A tryptophan, with its broad indole ring, stands out on the helical surface of an EexN family lipoprotein from Undibacterium. That surface was the target of a 93-residue minibinder.

Target sequence, possibly one domain of the protein: MKNTKQILKHLLLLTIASIAACSKPYEPKTIKYYAEHIAEAKLLVDKCVPQREKIVGYVNTPQGLDCNNAIEAYQNDQWDQYQKKLQESVNKFKRPFVAPK

Starting binder: SERQRLQLQILLQIQQQIRVEQQRGMQVPQAHQRATAALVAKLQRGEALTAEEDAEFLRIIDTQFKLDDLADEMRDARVAALVRSIQGGPPNQ

In silico complex, binder last:
């Protein structure tokens, strides 16, 4: 007969592992990851910025690191888009004028 | 005129880029901001720029591209500082 106490421990460990697998430790993604997944970065920024202001020490948690990385990538993308749009407008302005024949 | 609309569009984009650069901690010269705003105001009134103001418009563009280059260098320095802080570098405060 199997030890009932040991069977219960294994069932409890399986239950904890299932919960932990569904809520496994938060692994922050990198700035590079978010730079390649800007839509995901934007969605996270919208959710996590209010949390940053409400939670003491948030920046020191995995969630806070993830948030800061997404913010950095999203701001860099916005920065690059503004620079690109400016360059395109300047190029359009400086394009040679072709007079009608 | 189409030229005036493009000039205004460019200056408004420059103003937006200045705000982004300032938000990222960059010092943007006040003279550049004032010159840009003055030409925006004139073009928004529907007035064409004088020849002297057209030259200023081109100088504003050149200045903004130099600011953008500096901003890119600052971004590279921030990434390097982040790498050092992961390796146990000194705290920012």

All structures and binding effects described here were computed rather than measured, and the predictions may be mistaken.

The binder met the target with its first and third helices. At one end of the site, binder R3, L6, Q7, I10 and F57 surrounded target F93. In the middle, binder I61 and F65 covered target V90, with F65 also reaching L86. Farther along, binder E21 and A71 lay against the tryptophan, target W79, and binder R75 and R78 formed salt bridges with target D80 and E72, respectively. Each design was compared with the best so far, called the reference, which at first was the starting binder.

The first design carried Q9→K in helix 1, where the glutamine had made a hydrogen bond to target S89. The edit was predicted to make the binder hold the target less well, and it was not kept. No reliable bound arrangement emerged. Lysine is longer than glutamine and can only donate hydrogen bonds, so it may have been a poorer partner for the serine, though how much that one bond mattered was uncertain.

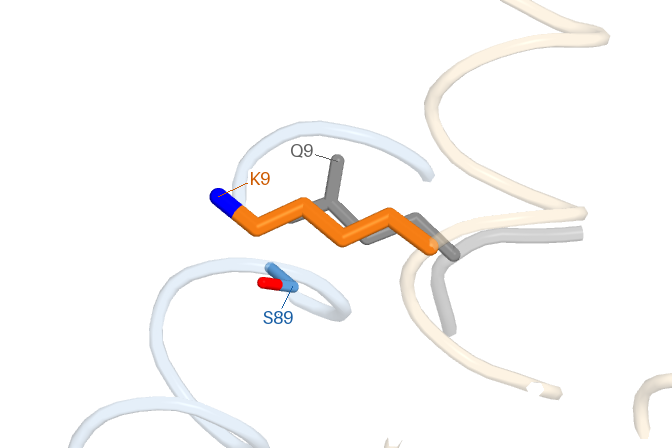
Binder Q9→K beside target S89, with the old side chain in gray, the new one in orange and the target in blue. Only one of the repeated predictions is pictured each time, with dashes for its possible hydrogen bonds; only those that persist from model to model count as bonds in the text.

R3→L replaced an arginine near the start of helix 1 that rested against target F93. By the prediction, it probably impaired binding, and it was dropped. The model could not place this variant with confidence. Arginine can lay its long chain and flat, charged tip over an aromatic ring, and the shorter, branched leucine may have been unable to do the same.

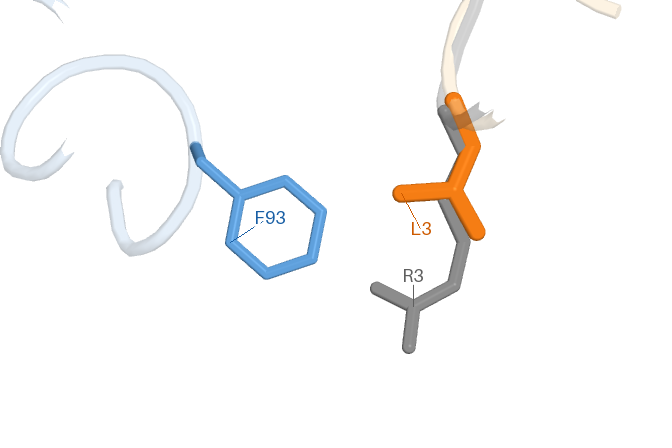
R3→L near target F93, with the variant laid onto the earlier design's pose.

I10→L/Q13→Y altered two neighboring turns of helix 1. I10 had touched target S89, V90 and F93, while Q13 had leaned on target K85 and hydrogen-bonded to S89. The computed result was that binding deteriorated, so the reference stayed as it was. The complex was too uncertain for new contacts to be assigned. Leucine branches at a different carbon from isoleucine, and tyrosine puts a rigid ring in place of a flexible amide. Either could have disturbed the fit around target S89.

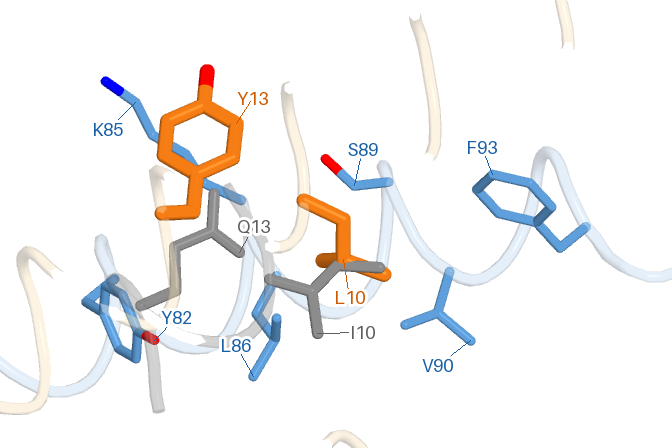
I10→L/Q13→Y among target Y82, K85, L86, S89, V90 and F93.

F57→Y/D72→E lengthened two side chains on helix 3. Binder F57 had packed against target F93, and binder D72 had only grazed target W79 and Q83. The predicted verdict was an impaired binder, and neither edit was retained. No dependable pose was found. The tyrosine hydroxyl may have been awkward in a nonpolar contact, or the glutamate may have pushed its charge too far toward the target, but the pair could not be separated.

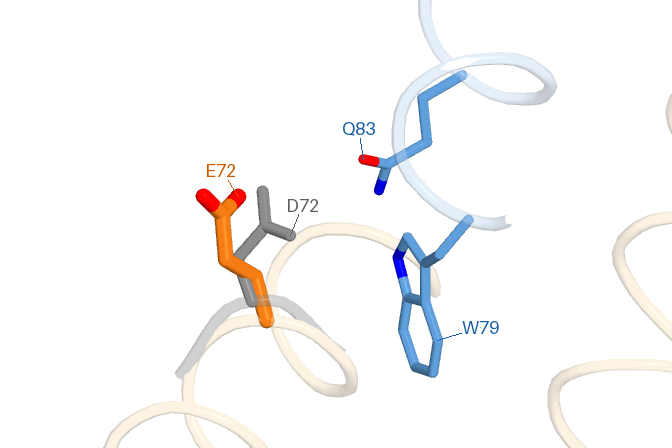
D72→E near target W79 and Q83, with the variant laid onto the earlier design's pose.

R3→D/F65→T exchanged the arginine on target F93 and the phenylalanine that covered target L86 and V90. Following these edits, the target was expected to be bound less well than by the reference, and both were discarded. The binder's position was again unresolved. Aspartate lacks arginine's reach and reverses its charge, while threonine offers a nonpolar patch far less surface than phenylalanine does. Both were plausible causes.

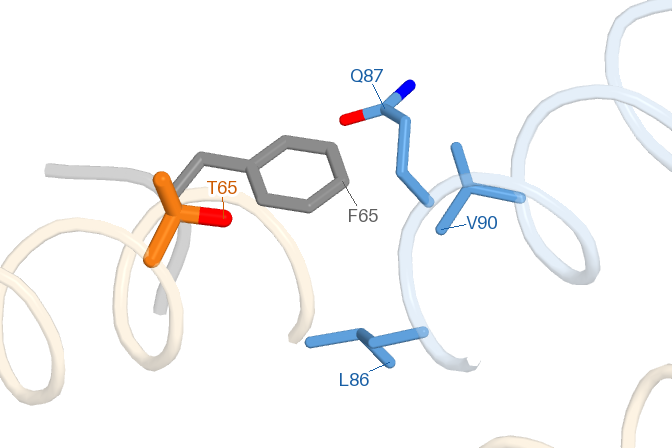
F65→T beside target L86, Q87 and V90.

Q64→L changed a helix 3 residue that had no lasting contact with the target. In the model it made the design bind more poorly, and it was set aside. The variant had no trustworthy pose, and the contacts offered no explanation for the loss.

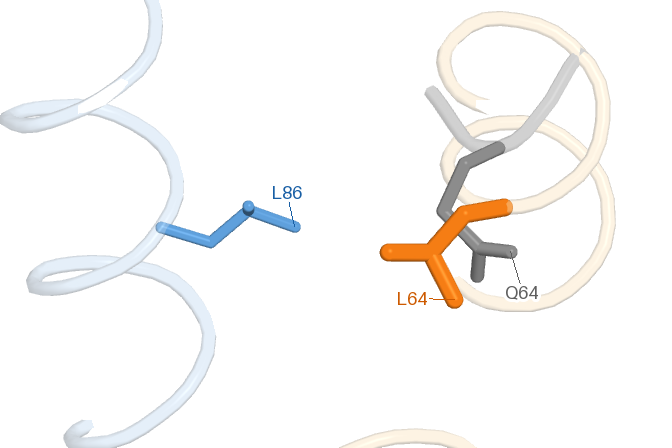
Q64→L near target L86.

A31→D introduced a charge in helix 2, at another position without a regular target partner. The calculation indicated that it probably improved binding, and this design became the reference. The aspartate made no steady contact with the target either, so any benefit was presumably indirect. An acidic side chain near the start of a helix can stabilize it, and it also lowers the protein's net charge, but neither explanation was established.

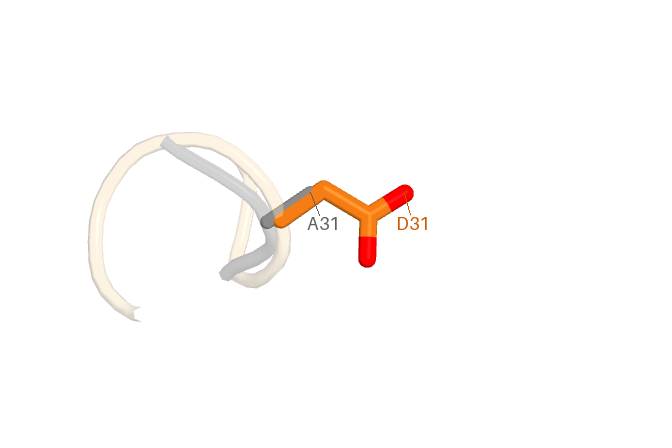
A31→D on the binder, with no target residue close enough to be drawn.

L6→W, made on the reference that now carried D31, enlarged a leucine lying against target K92 and F93. Predicted binding deteriorated sharply, and the leucine was kept. The model settled on no convincing complex. Although tryptophan can pack well with both lysine and phenylalanine, its double ring may have been too bulky for a spot where several binder side chains already converged.

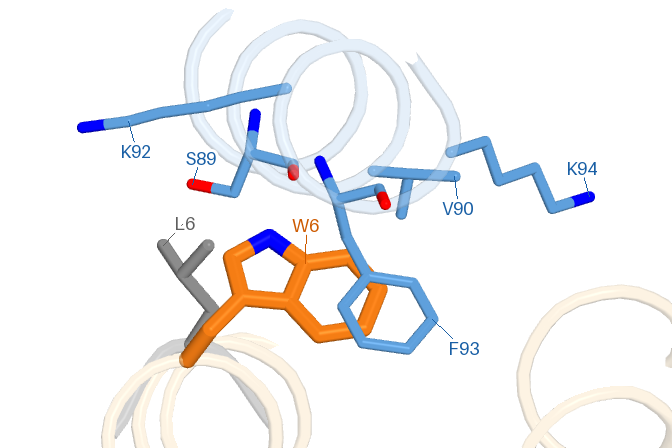
L6→W near target S89, V90, K92, F93 and K94, with the variant laid onto the earlier design's pose.

E21→Q removed the charge from a helix 1 glutamate that lay against target W79. The computed verdict was a greatly impaired binder, and the edit was not adopted. The glutamine still touched W79, and two hydrogen bonds appeared, from binder Q13 to the backbone of target L86 and from binder D68 to target Y82. However, binder I14 lost its packing on target L86, and binder V20 came away from target W79 and Y82. The charge may have helped to seat helix 1, with the new polar contacts failing to repay the lost nonpolar ones.

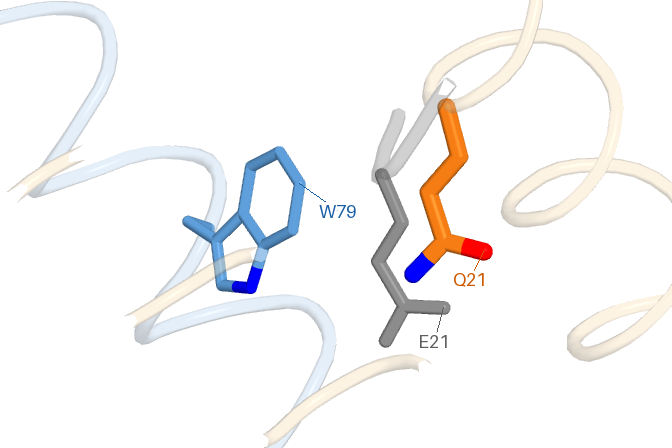
E21→Q beside target W79.

Q13→N shortened by one methylene a side chain that, in the reference, touched target K85 and L86 and hydrogen-bonded to S89. After this edit, the target was predicted to be bound far less well, so the glutamine stayed. No clear pose remained. Asparagine has the same amide but may have been unable to reach the serine while also packing against its neighbors. Together with the earlier design containing Y13, this suggested that the position called for glutamine's particular length and shape.

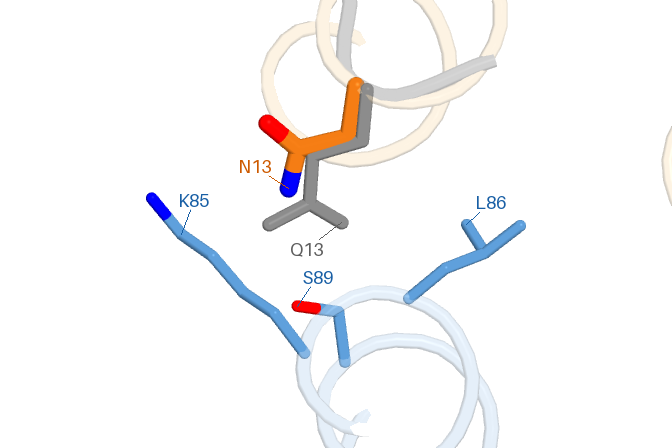
Q13→N near target K85, L86 and S89, with the variant laid onto the earlier design's pose.

F57→W enlarged the helix 3 ring that met target F93. It was computed to make the binder much worse at holding its target, and it was rejected. The variant could not be positioned reliably. Tryptophan, like the tyrosine tried earlier in a pair, adds both size and a polar group, so this contact seemed to prefer a plain phenyl ring.

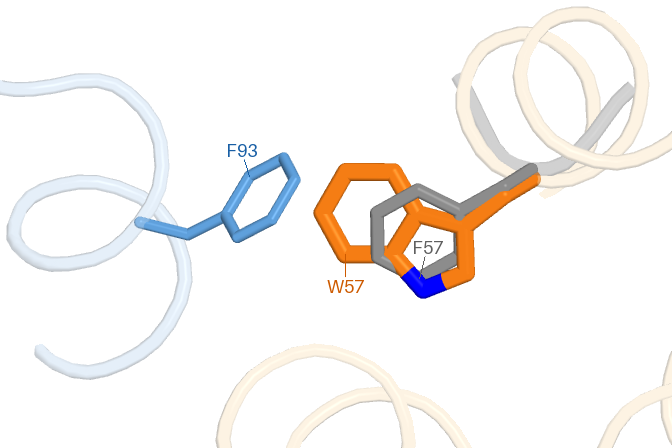
F57→W near target F93, with the variant laid onto the earlier design's pose.

R3→L was then made on the reference containing D31, where the arginine still rested on target F93. According to the model, it probably impaired binding severely, and it was not carried forward. Once more the bound arrangement was uncertain. Leucine had now lost on two backgrounds, which suggested that nonpolar character could not substitute for arginine's reach or charge.

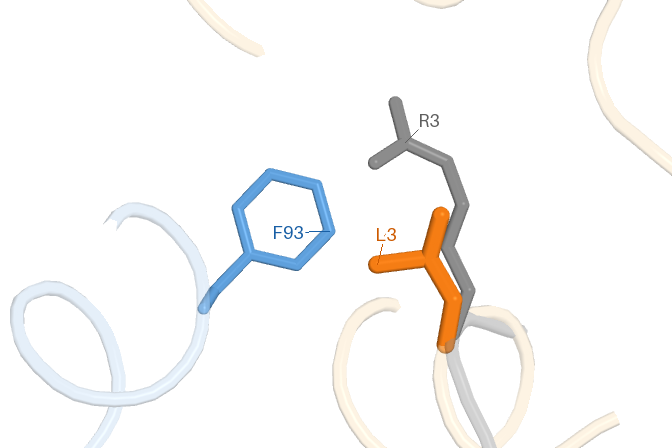
R3→L on the binder carrying D31, near target F93, with the variant laid onto the earlier design's pose.

E2→D shortened a glutamate at the tip of helix 1 that only brushed target K92. Binding deteriorated in the prediction, and the reference was unchanged. The aspartate had no steady partner on the target. At the far end of the site, binder V79 also lost contact with target E72, and binder I86 with target L65. The longer acid may have approached the lysine more easily, but so faint a contact did not readily explain the distant changes.

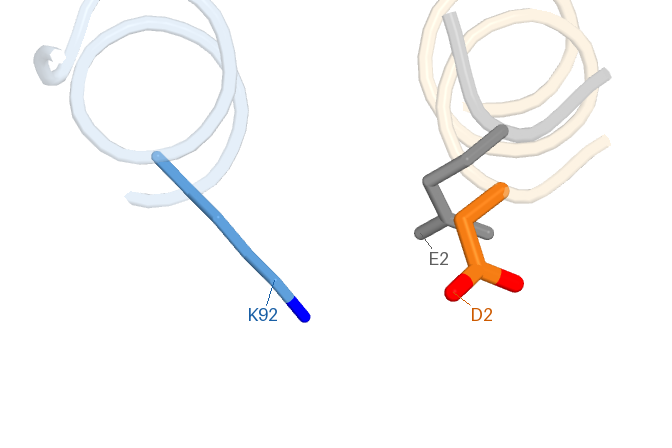
E2→D near target K92.

D72→N/I86→G combined an edit in helix 3 with one in the loop beyond it. In the reference, binder D72 hydrogen-bonded to target W79, and binder I86 packed against target L65. The predicted verdict was an improved binder, and both edits passed into the new reference. N72 kept a hydrogen bond to W79 and added one to target Q83, while G86 had no steady target contact. An amide can both donate and accept hydrogen bonds, which may have suited these two partners. The glycine might also have helped by freeing the loop, so neither edit could be credited alone.

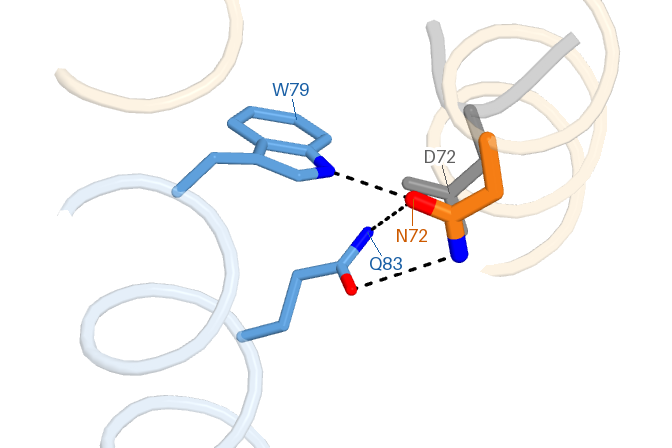
D72→N beside target W79 and Q83.

Q9→K was revisited on this reference, in which the glutamine still hydrogen-bonded to target S89. With the edit, the target was expected to be bound about as well as before, and the reference was retained. The lysine only skimmed S89, but binder R24 gained a salt bridge with target E72, and binder F65 gained contact with target Q87. These may have offset the missing hydrogen bond. The cost of this edit thus appeared to depend on the rest of the binder.

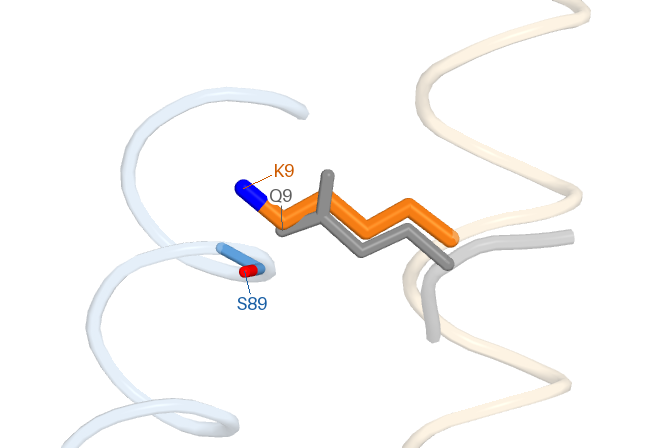
Q9→K on the binder carrying D31, N72 and G86, beside target S89.

Q17→D placed a short acid in helix 1 where a glutamine had lain against target W79 and Y82. It was predicted to make the binder hold the target better, and it became the reference. D17 touched W79 but no longer Y82, and binder R24 now packed against W79 as well. The smaller side chain may have let the helix settle around the indole and bring the arginine alongside it.

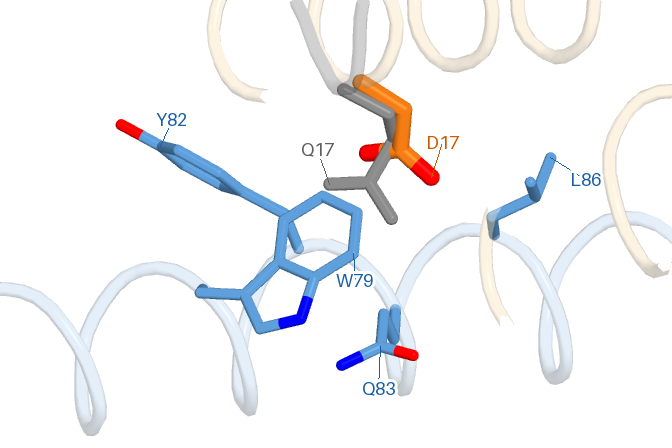
Q17→D among target W79, Y82, Q83 and L86.

This design was the best overall. It carried Q17→D/A31→D/D72→N/I86→G, had a confidently modelled interface, and was predicted to bind far better than the starting binder.

Final binder: SERQRLQLQILLQIQQDIRVEQQRGMQVPQDHQRATAALVAKLQRGEALTAEEDAEFLRIIDTQFKLDDLANEMRDARVAALVRSGQGGPPNQ

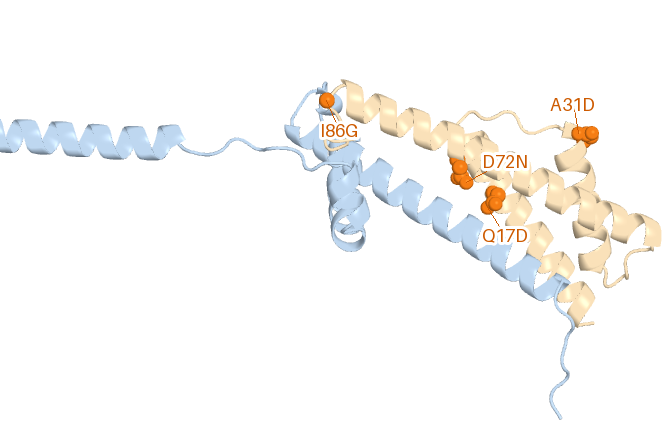
The final complex, with the target in pale blue, the binder in pale orange and the side chains that differ from the start as orange spheres.

The predictions favored a binder that enclosed two aromatic residues of the target, F93 and W79, and covered the surface between them. Around F93 they favored a long arginine at binder position 3, leucine at 6 and phenylalanine at 57, accompanied by Q7 and I10. Larger rings at 6 or 57 and shorter side chains at 3 were disfavored. Target L86 and V90 were covered by the nonpolar binder residues I10, I14, I61 and F65, although none was tested alone. Target S89 was best served by glutamine at binder position 13, while the glutamine at 9 proved replaceable in one background.

Around target W79, the predictions favored a short aspartate at binder position 17 and a charged glutamate at 21, with V20 and R24 packed against the ring. Asparagine at binder position 72, introduced together with glycine at 86, linked target W79 and Q83. Binder R75 and R78 supplied positive charges for target D80 and E72 but were never varied. Away from the main contacts, the predictions preferred glutamate at binder position 2, aspartate at 31 and glutamine at 64. Seemingly conservative edits called for caution, since removing one methylene at binder position 13 or one charge at 21 was enough to weaken predicted binding greatly.